The starting design is a 91-residue minibinder that rests its second and third helices against a YCII-related domain-containing protein from Paenibacillus. All structures and changes in binding described here are computed predictions rather than experimental observations.

Target sequence: MRYILMAKATGFSEARVKMSPTYNDQMSAYKQALASAGVLLAEEELQPSWAGIRICYPSQGGEPTLLAGPFPVSQEFLSAYTLIEVSSEEEALHWALRMPIPADRGEYEIEMRKLEEHSNCIQQRKWQALEADLQEMRYMLQAREQFDEGVNVK

Starting design: GLEEVRGLREELLALLEEMMAAPKEVTMAQYDQAPYLLDEQAYYTQESSERAIASGLENDPDTKASIAEMARIYIASLKDFADAVDYVDNN

Computed backbone of the complex, before any changes:
Amino acid sequence: MRYILMAKATGFSEARVKMSPTYNDQMSAYKQALASAGVLLAEEELQPSWAGIRICYPSQGGEPTLLAGPFPVSQEFLSAYTLIEVSSEEEALHWALRMPIPADRGEYEIEMRKLEEHSNCIQQRKWQALEADLQEMRYMLQAREQFDEGVNVK
Amino acid sequence: GLEEVRGLREELLALLEEMMAAPKEVTMAQYDQAPYLLDEQAYYTQESSERAIASGLENDPDTKASIAEMARIYIASLKDFADAVDYVDNN
């Protein structure tokens, strides 16, 4: 099962306010825990909304309109996302509840949504096989890096 | 419009100056108010763009210049907010 954890934008993220060293350490440890558990698929931070474009399609058809940012955070757009693959909704919620939040930055919201799974078993099997091969290669490279660091410590 | 965004920037700058004058006394109310003033600037900027499109004025030079100025003021306000928070965090 795949879930997306979406951090909602705030006035602080829109202004690119520097996060505390404590928050940065906690978030680094959280992402490392996700990766070590083998559940982290992807994560990214988005630029502020003033760099964004909204494409609006009219209900009766016709040409779309392009609306350049900035956008108010009351429209609940994202500042970041984390994509995970887990065994159950309860496991997904466990990881969502462990995500560090910025202290002293007012209200903060994380939305957890389940991804649609592809019904095409052939395409799904091909992508699952590719993901497994890539993950194995990453583990092997991590293991080699740890070994090289251990030798160089001395 | 532009007049609202300029007024909101003036309110924001006054608030940020107050916060930086007494960094150890900054309250949660001040931390909540600054993002609110920023969000209001973004709201009026977006509303002006939507109204221009709805009125067929999106290509009018004076309309475009006014909206661009609102966005510039907002971006400047974002920078001022980030600088003020950095100052408060380190003093």

On binder helix 2, Y31 and P35 lie against target F12, while D39, A42, T45 and Q46 follow the target's P70–P72 loop. D39 hydrogen-bonds to the backbone of target V73, and binder E50 and I53 reach the strand bearing target L67 and T65. On helix 3, Y74 meets target P70, I75 meets target W50, and L78, F81, A82 and V85 cover the patch around target A15 and V17. Binder D89 forms a salt bridge with target R105. Each mutant is compared with its parent, the best design up to that point.

## Mutant 1: position 42

A42->E is far inferior by the score and is discarded. The alanine sits against target P70, whereas the mutant cannot be placed reliably on the target. A long, charged side chain probably fits badly against this nonpolar loop.

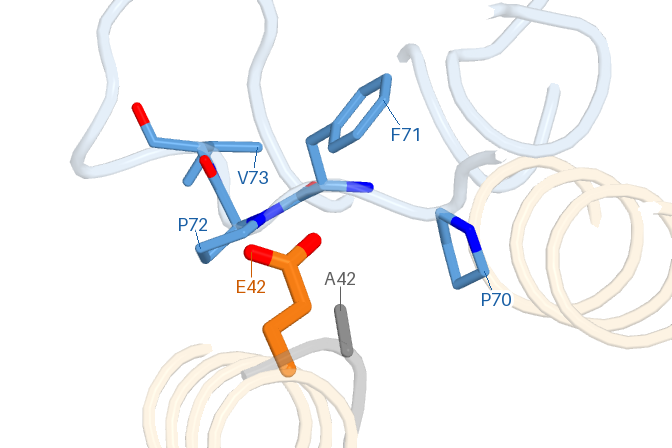
A42->E overlaid on the parent's pose near target P70–V73, with the old side chain gray, the new one orange and target residues blue. The close-ups each come from a single predicted structure, whose polar contacts are dashed; some don't hold up in repeat predictions, and the text doesn't count them.

## Mutant 2: position 28

M28->N gives a much poorer predicted binder. The methionine only grazes target D104 and G106, yet the mutant has no dependable binding mode. Such marginal contacts do not explain so large a loss.

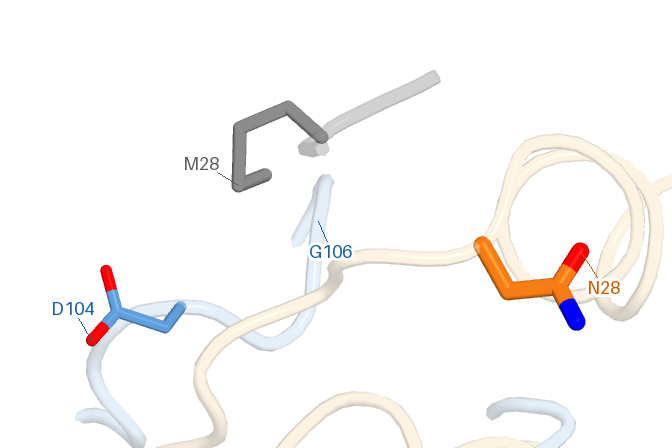
M28->N overlaid on the parent's pose beside target D104 and G106.

## Mutant 3: positions 39, 49 and 78

Together, D39->L, S49->G and L78->F underperform severely in silico. In the parent, D39 bonds to the target V73 backbone, S49 brushes target L67, and L78 touches target E14 and A15. No convincing complex emerges for the mutant. Leucine cannot form a side-chain hydrogen bond, glycine tends to destabilize helices and phenylalanine adds bulk, so any of them could be responsible.

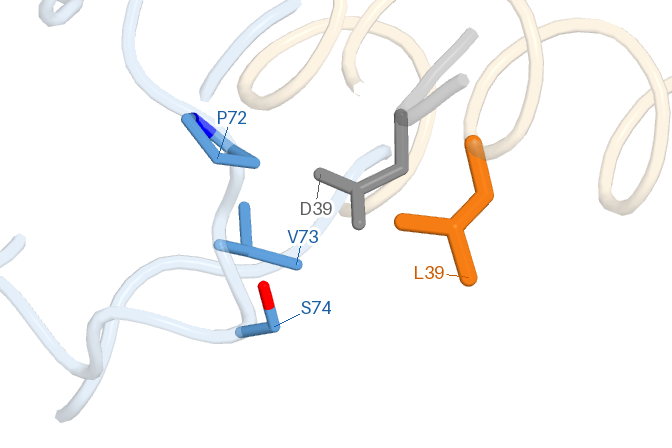
D39->L overlaid on the parent's pose near target P72, V73 and S74.

## Mutant 4: position 78

L78->S outperforms the parent in silico and is carried forward. Leucine contacts target E14 and A15, of which serine keeps only A15. Elsewhere, binder P35, A42 and Y74 gain contacts with target G11, F71 and W50, respectively, while binder A82 leaves target A15. The smaller side chain may let both helices settle more favorably.

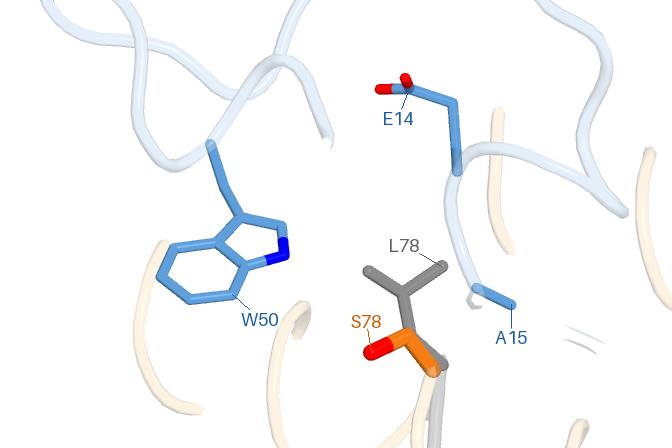
L78->S with target E14, A15 and W50.

## Mutant 5: position 71

With A71->R the design is superior by the score, and it becomes the parent. Alanine scarcely reaches target P70, but arginine hydrogen-bonds to the backbone of target G69. Its length and donor groups plausibly give helix 3 an additional hold on the loop.

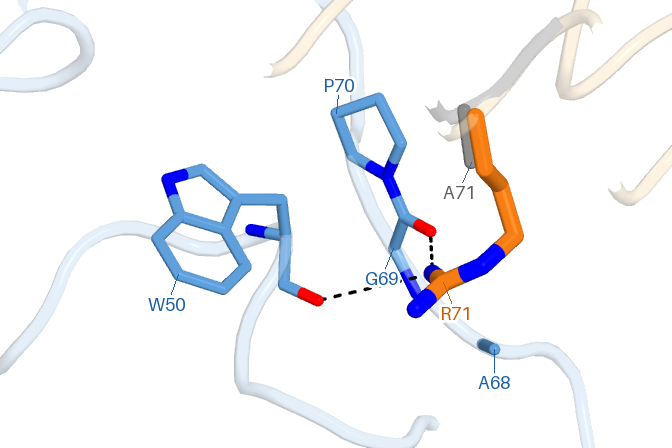
A71->R with target W50, A68, G69 and P70.

## Mutant 6: position 39

D39->M is a far poorer predicted binder and is dropped. Aspartate nestles against target P72 and V73 and bonds to the V73 backbone. With methionine, the binder's placement becomes uncertain, suggesting that this site needs a short, polar group.

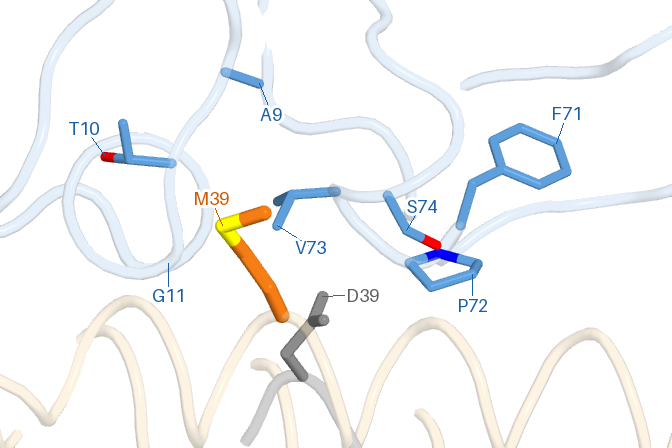
D39->M overlaid on the parent's pose among target A9–G11 and F71–S74.

## Mutant 7: position 43

Y43->K is about level with the parent by the score and is not retained. Lysine lies against target P72, which tyrosine only skims, but the closer contact brings no evident benefit.

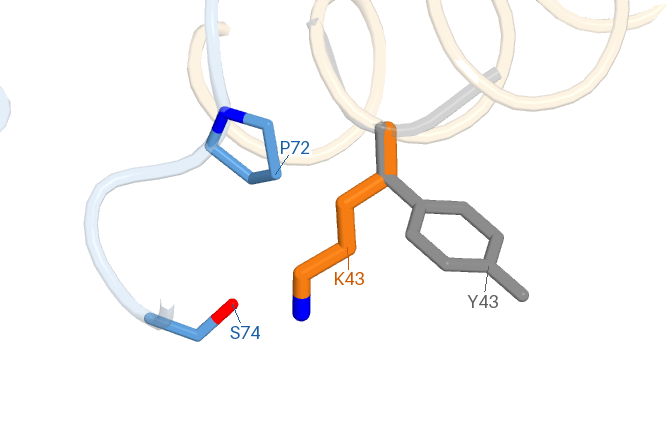
Y43->K with target P72 and S74.

## Mutant 8: positions 31, 39 and 76

The combination of Y31->K, D39->E and A76->E underperforms in silico. Position 31 keeps a faint contact with target F12 and loses one with R105, while position 76 has no stable contact in either form. E39 preserves the bond to target V73 and adds bonds to S74. However, binder A42 loses target F71 and P72, and binder Q46 trades its bond to the target A68 backbone for one to Q75. Although binder T45 gains contact with target P70, the longer acid may shift helix 2 unfavorably. Its effect is not isolated here.

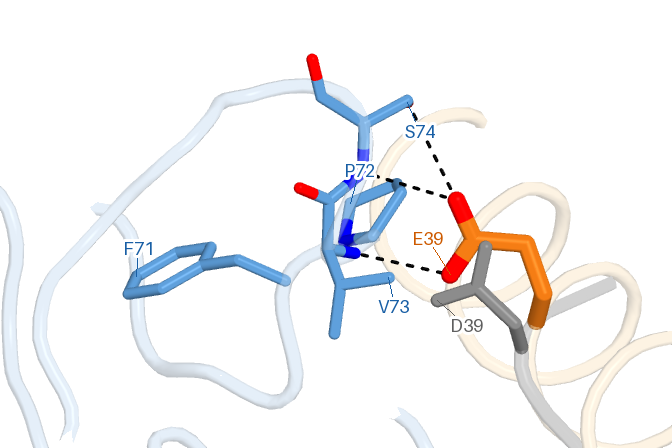
D39->E with target F71, P72, V73 and S74.

## Mutant 9: position 45

T45->I leaves predicted binding essentially unchanged, so the parent stands. Isoleucine rests on target P70, which threonine hardly reaches. A nonpolar side chain suits the proline ring, but this contact alone appears to add little.

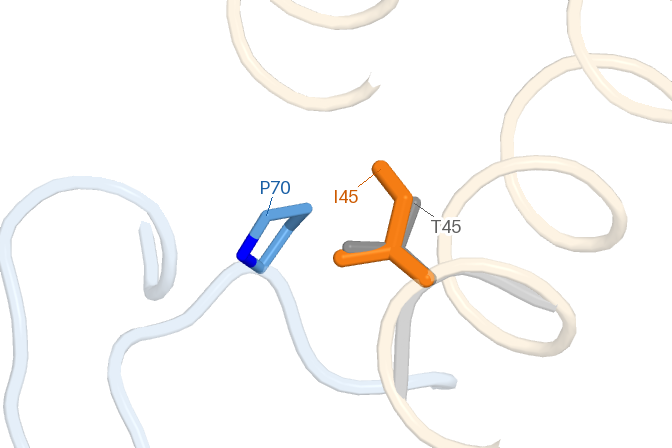
T45->I with target P70.

## Mutant 10: position 35

P35->I is inferior by the score. Both side chains contact target G11 and F12, so the differences lie elsewhere. Binder M28 gains target R105 and G106, while binder Q46 gives up target F71 and the A68 and P70 backbones in favor of Q75. Proline may shape helix 2 so that Q46 can engage the loop.

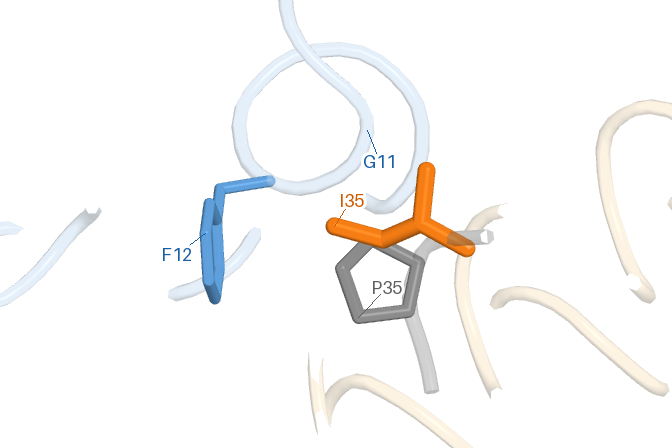
P35->I with target G11 and F12.

## Mutant 11: position 10

E10->A performs much like the parent in silico and is not kept. Neither residue makes lasting contact with the target from this site on helix 1. Binder A42 loses its contact with target P72 at no apparent cost.

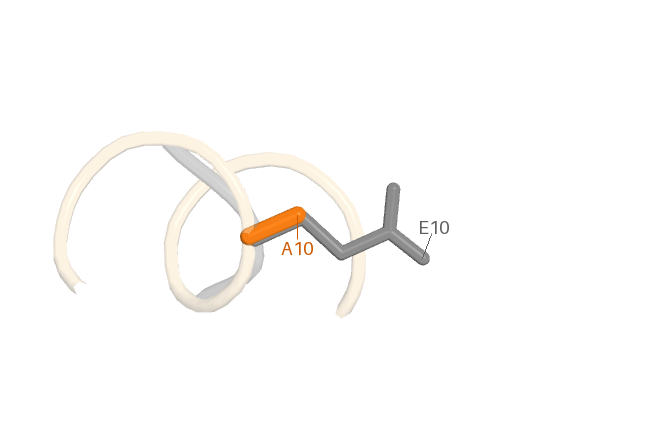
E10->A, with no target residue near enough to be drawn.

## Mutant 12: positions 50, 53 and 81

Combining E50->Q, I53->M and F81->Y yields a much poorer predicted binder. Position 50 loosens its contact with target L67, but position 53 still meets target T65 and L67, and position 81 still covers target F12, A15 and V17. These modest changes do not account for the size of the loss. Burying a tyrosine hydroxyl in a nonpolar patch could be costly, though the substitutions are not tested separately.

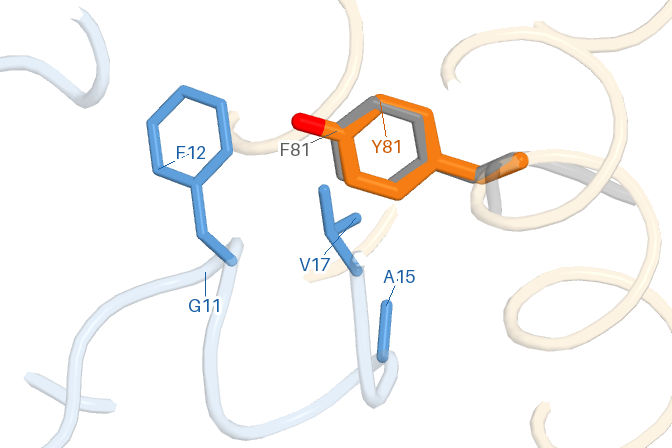
F81->Y with target G11, F12, A15 and V17.

## Mutant 13: positions 39, 53 and 75

The mutant carrying D39->N, I53->F and I75->K is inferior by the score. N39 keeps the bond to the target V73 backbone but no longer packs against that residue. F53 adds target L66 to its strand contacts, K75 stays on target W50, and binder R71 gains packing and a hydrogen bond with W50. Removing the charge at 39 or placing one beside the tryptophan might outweigh these gains.

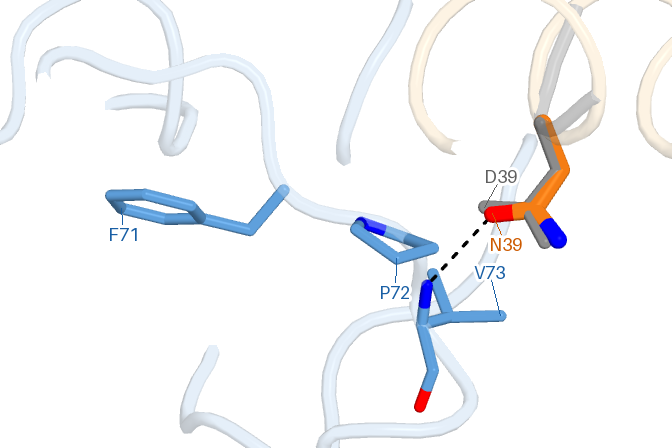
D39->N with target F71, P72 and V73.

## Mutant 14: positions 35, 74 and 81

P35->N, Y74->F and F81->W jointly underperform in silico. N35 retains target G11 and F12, and F74 retains target W50 and P70. W81 keeps target F12 and A15 but loses V17. The larger ring may fit this patch less well, although the missing proline or tyrosine hydroxyl could also contribute.

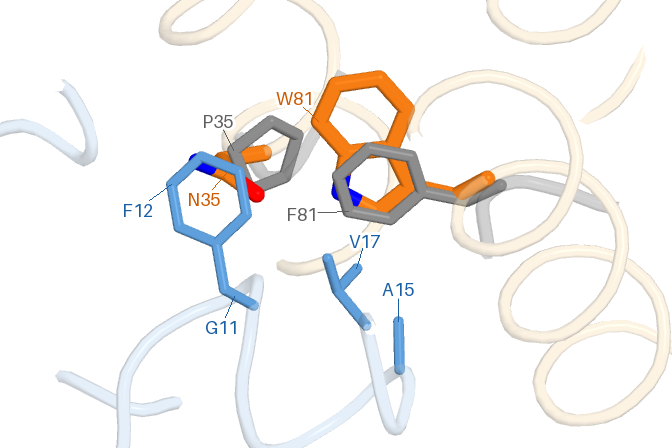
F81->W and P35->N with target G11, F12, A15 and V17.

## Mutant 15: position 39

By the score, D39->W is greatly inferior. Tryptophan touches target P72 and bonds to S74, but forfeits the aspartate's packing and backbone bond with V73. Binder Q46 also exchanges its bonds to the target A68 and P70 backbones for one to Q75, while binder T45 gains target P70. The bulky ring probably disturbs the alignment of helix 2 along the loop.

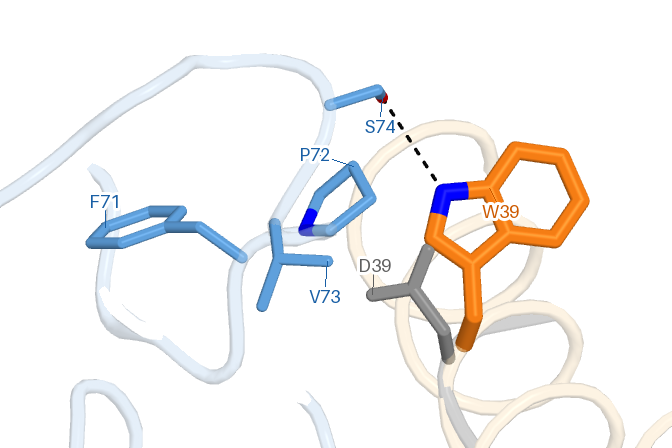
D39->W with target F71, P72, V73 and S74.

## Mutant 16: positions 31, 45 and 89

Y31->K, T45->I and D89->E together give a better predicted binder, and all are carried forward. K31 still brushes target F12 and now grazes D104 instead of R105, an acidic neighbor that may suit its charge. I45 makes fuller contact with target P70, and E89 maintains the salt bridge to target R105. Binder Q46 loses contact with target P72. No single substitution can be credited, since T45->I is neutral alone, Y31->K also occurs in an inferior mutant, and D89->E is not tested by itself.

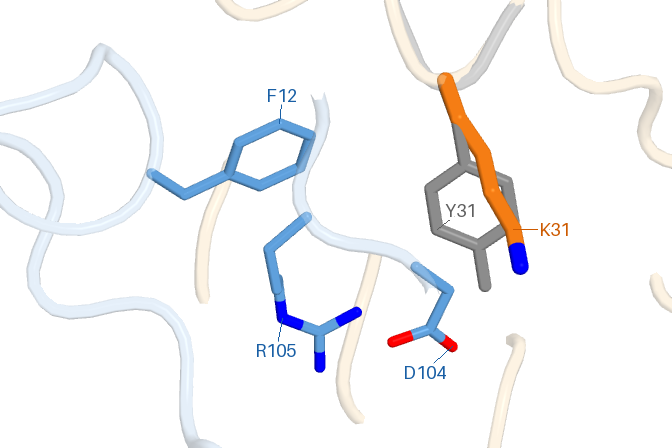
Y31->K with target F12, D104 and R105.

## Mutant 17: position 35

Introduced into the new parent, P35->I again underperforms in silico and is rejected. Contacts with target G11 and F12 persist, but binder Q46 once more loses target F71 and the A68 and P70 backbones. Binder M28 and K31 gain contacts with target R105 and F12, respectively, and K31 comes close to the like charge of R105. The recurring change at Q46 supports a role for proline in positioning the helix.

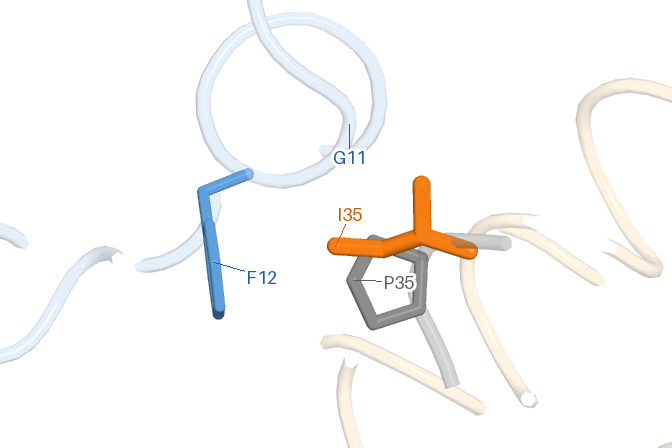
P35->I beside target G11 and F12.

## The resulting design

The best design overall is mutant 16, which carries Y31->K, T45->I, A71->R, L78->S and D89->E. It is a far better predicted binder than the starting design, and its interface is modelled with confidence.

Final sequence: GLEEVRGLREELLALLEEMMAAPKEVTMAQKDQAPYLLDEQAYYIQESSERAIASGLENDPDTKASIAEMRRIYIASSKDFADAVDYVENN

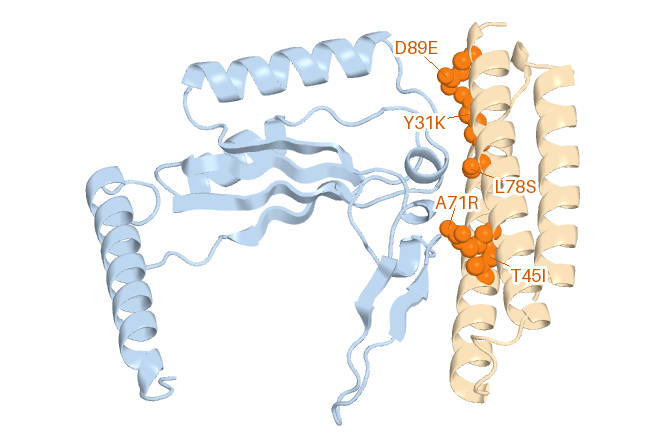
The final complex, with the target pale blue, the binder pale orange and side chains that differ from the start as orange spheres.

## What the target favors

The predictions favor a binder that hydrogen-bonds to the target backbone from A68 to V73, using aspartate at 39, glutamine at 46 and arginine at 71. Nonpolar contacts surround these bonds: binder A42, I45 and Y74 lie on target P70, Y74 and I75 on target W50, and F81, A82 and V85 on the patch around target V17. Proline is preferred at binder position 35, serine is preferred to leucine at 78, and an acid at 89 pairs with target R105. Binder positions 10 and 43 tolerate the substitutions tried.

The predictions disfavor methionine or tryptophan at 39, glutamate at 42, isoleucine at 35 and, for unclear reasons, asparagine at 28. Conservative replacements of D39 and larger rings at 81 also warrant caution, although that evidence comes only from combined substitutions. Added contact alone is a poor guide, and preserving the fit and backbone hydrogen bonds along the target loop appears to matter more.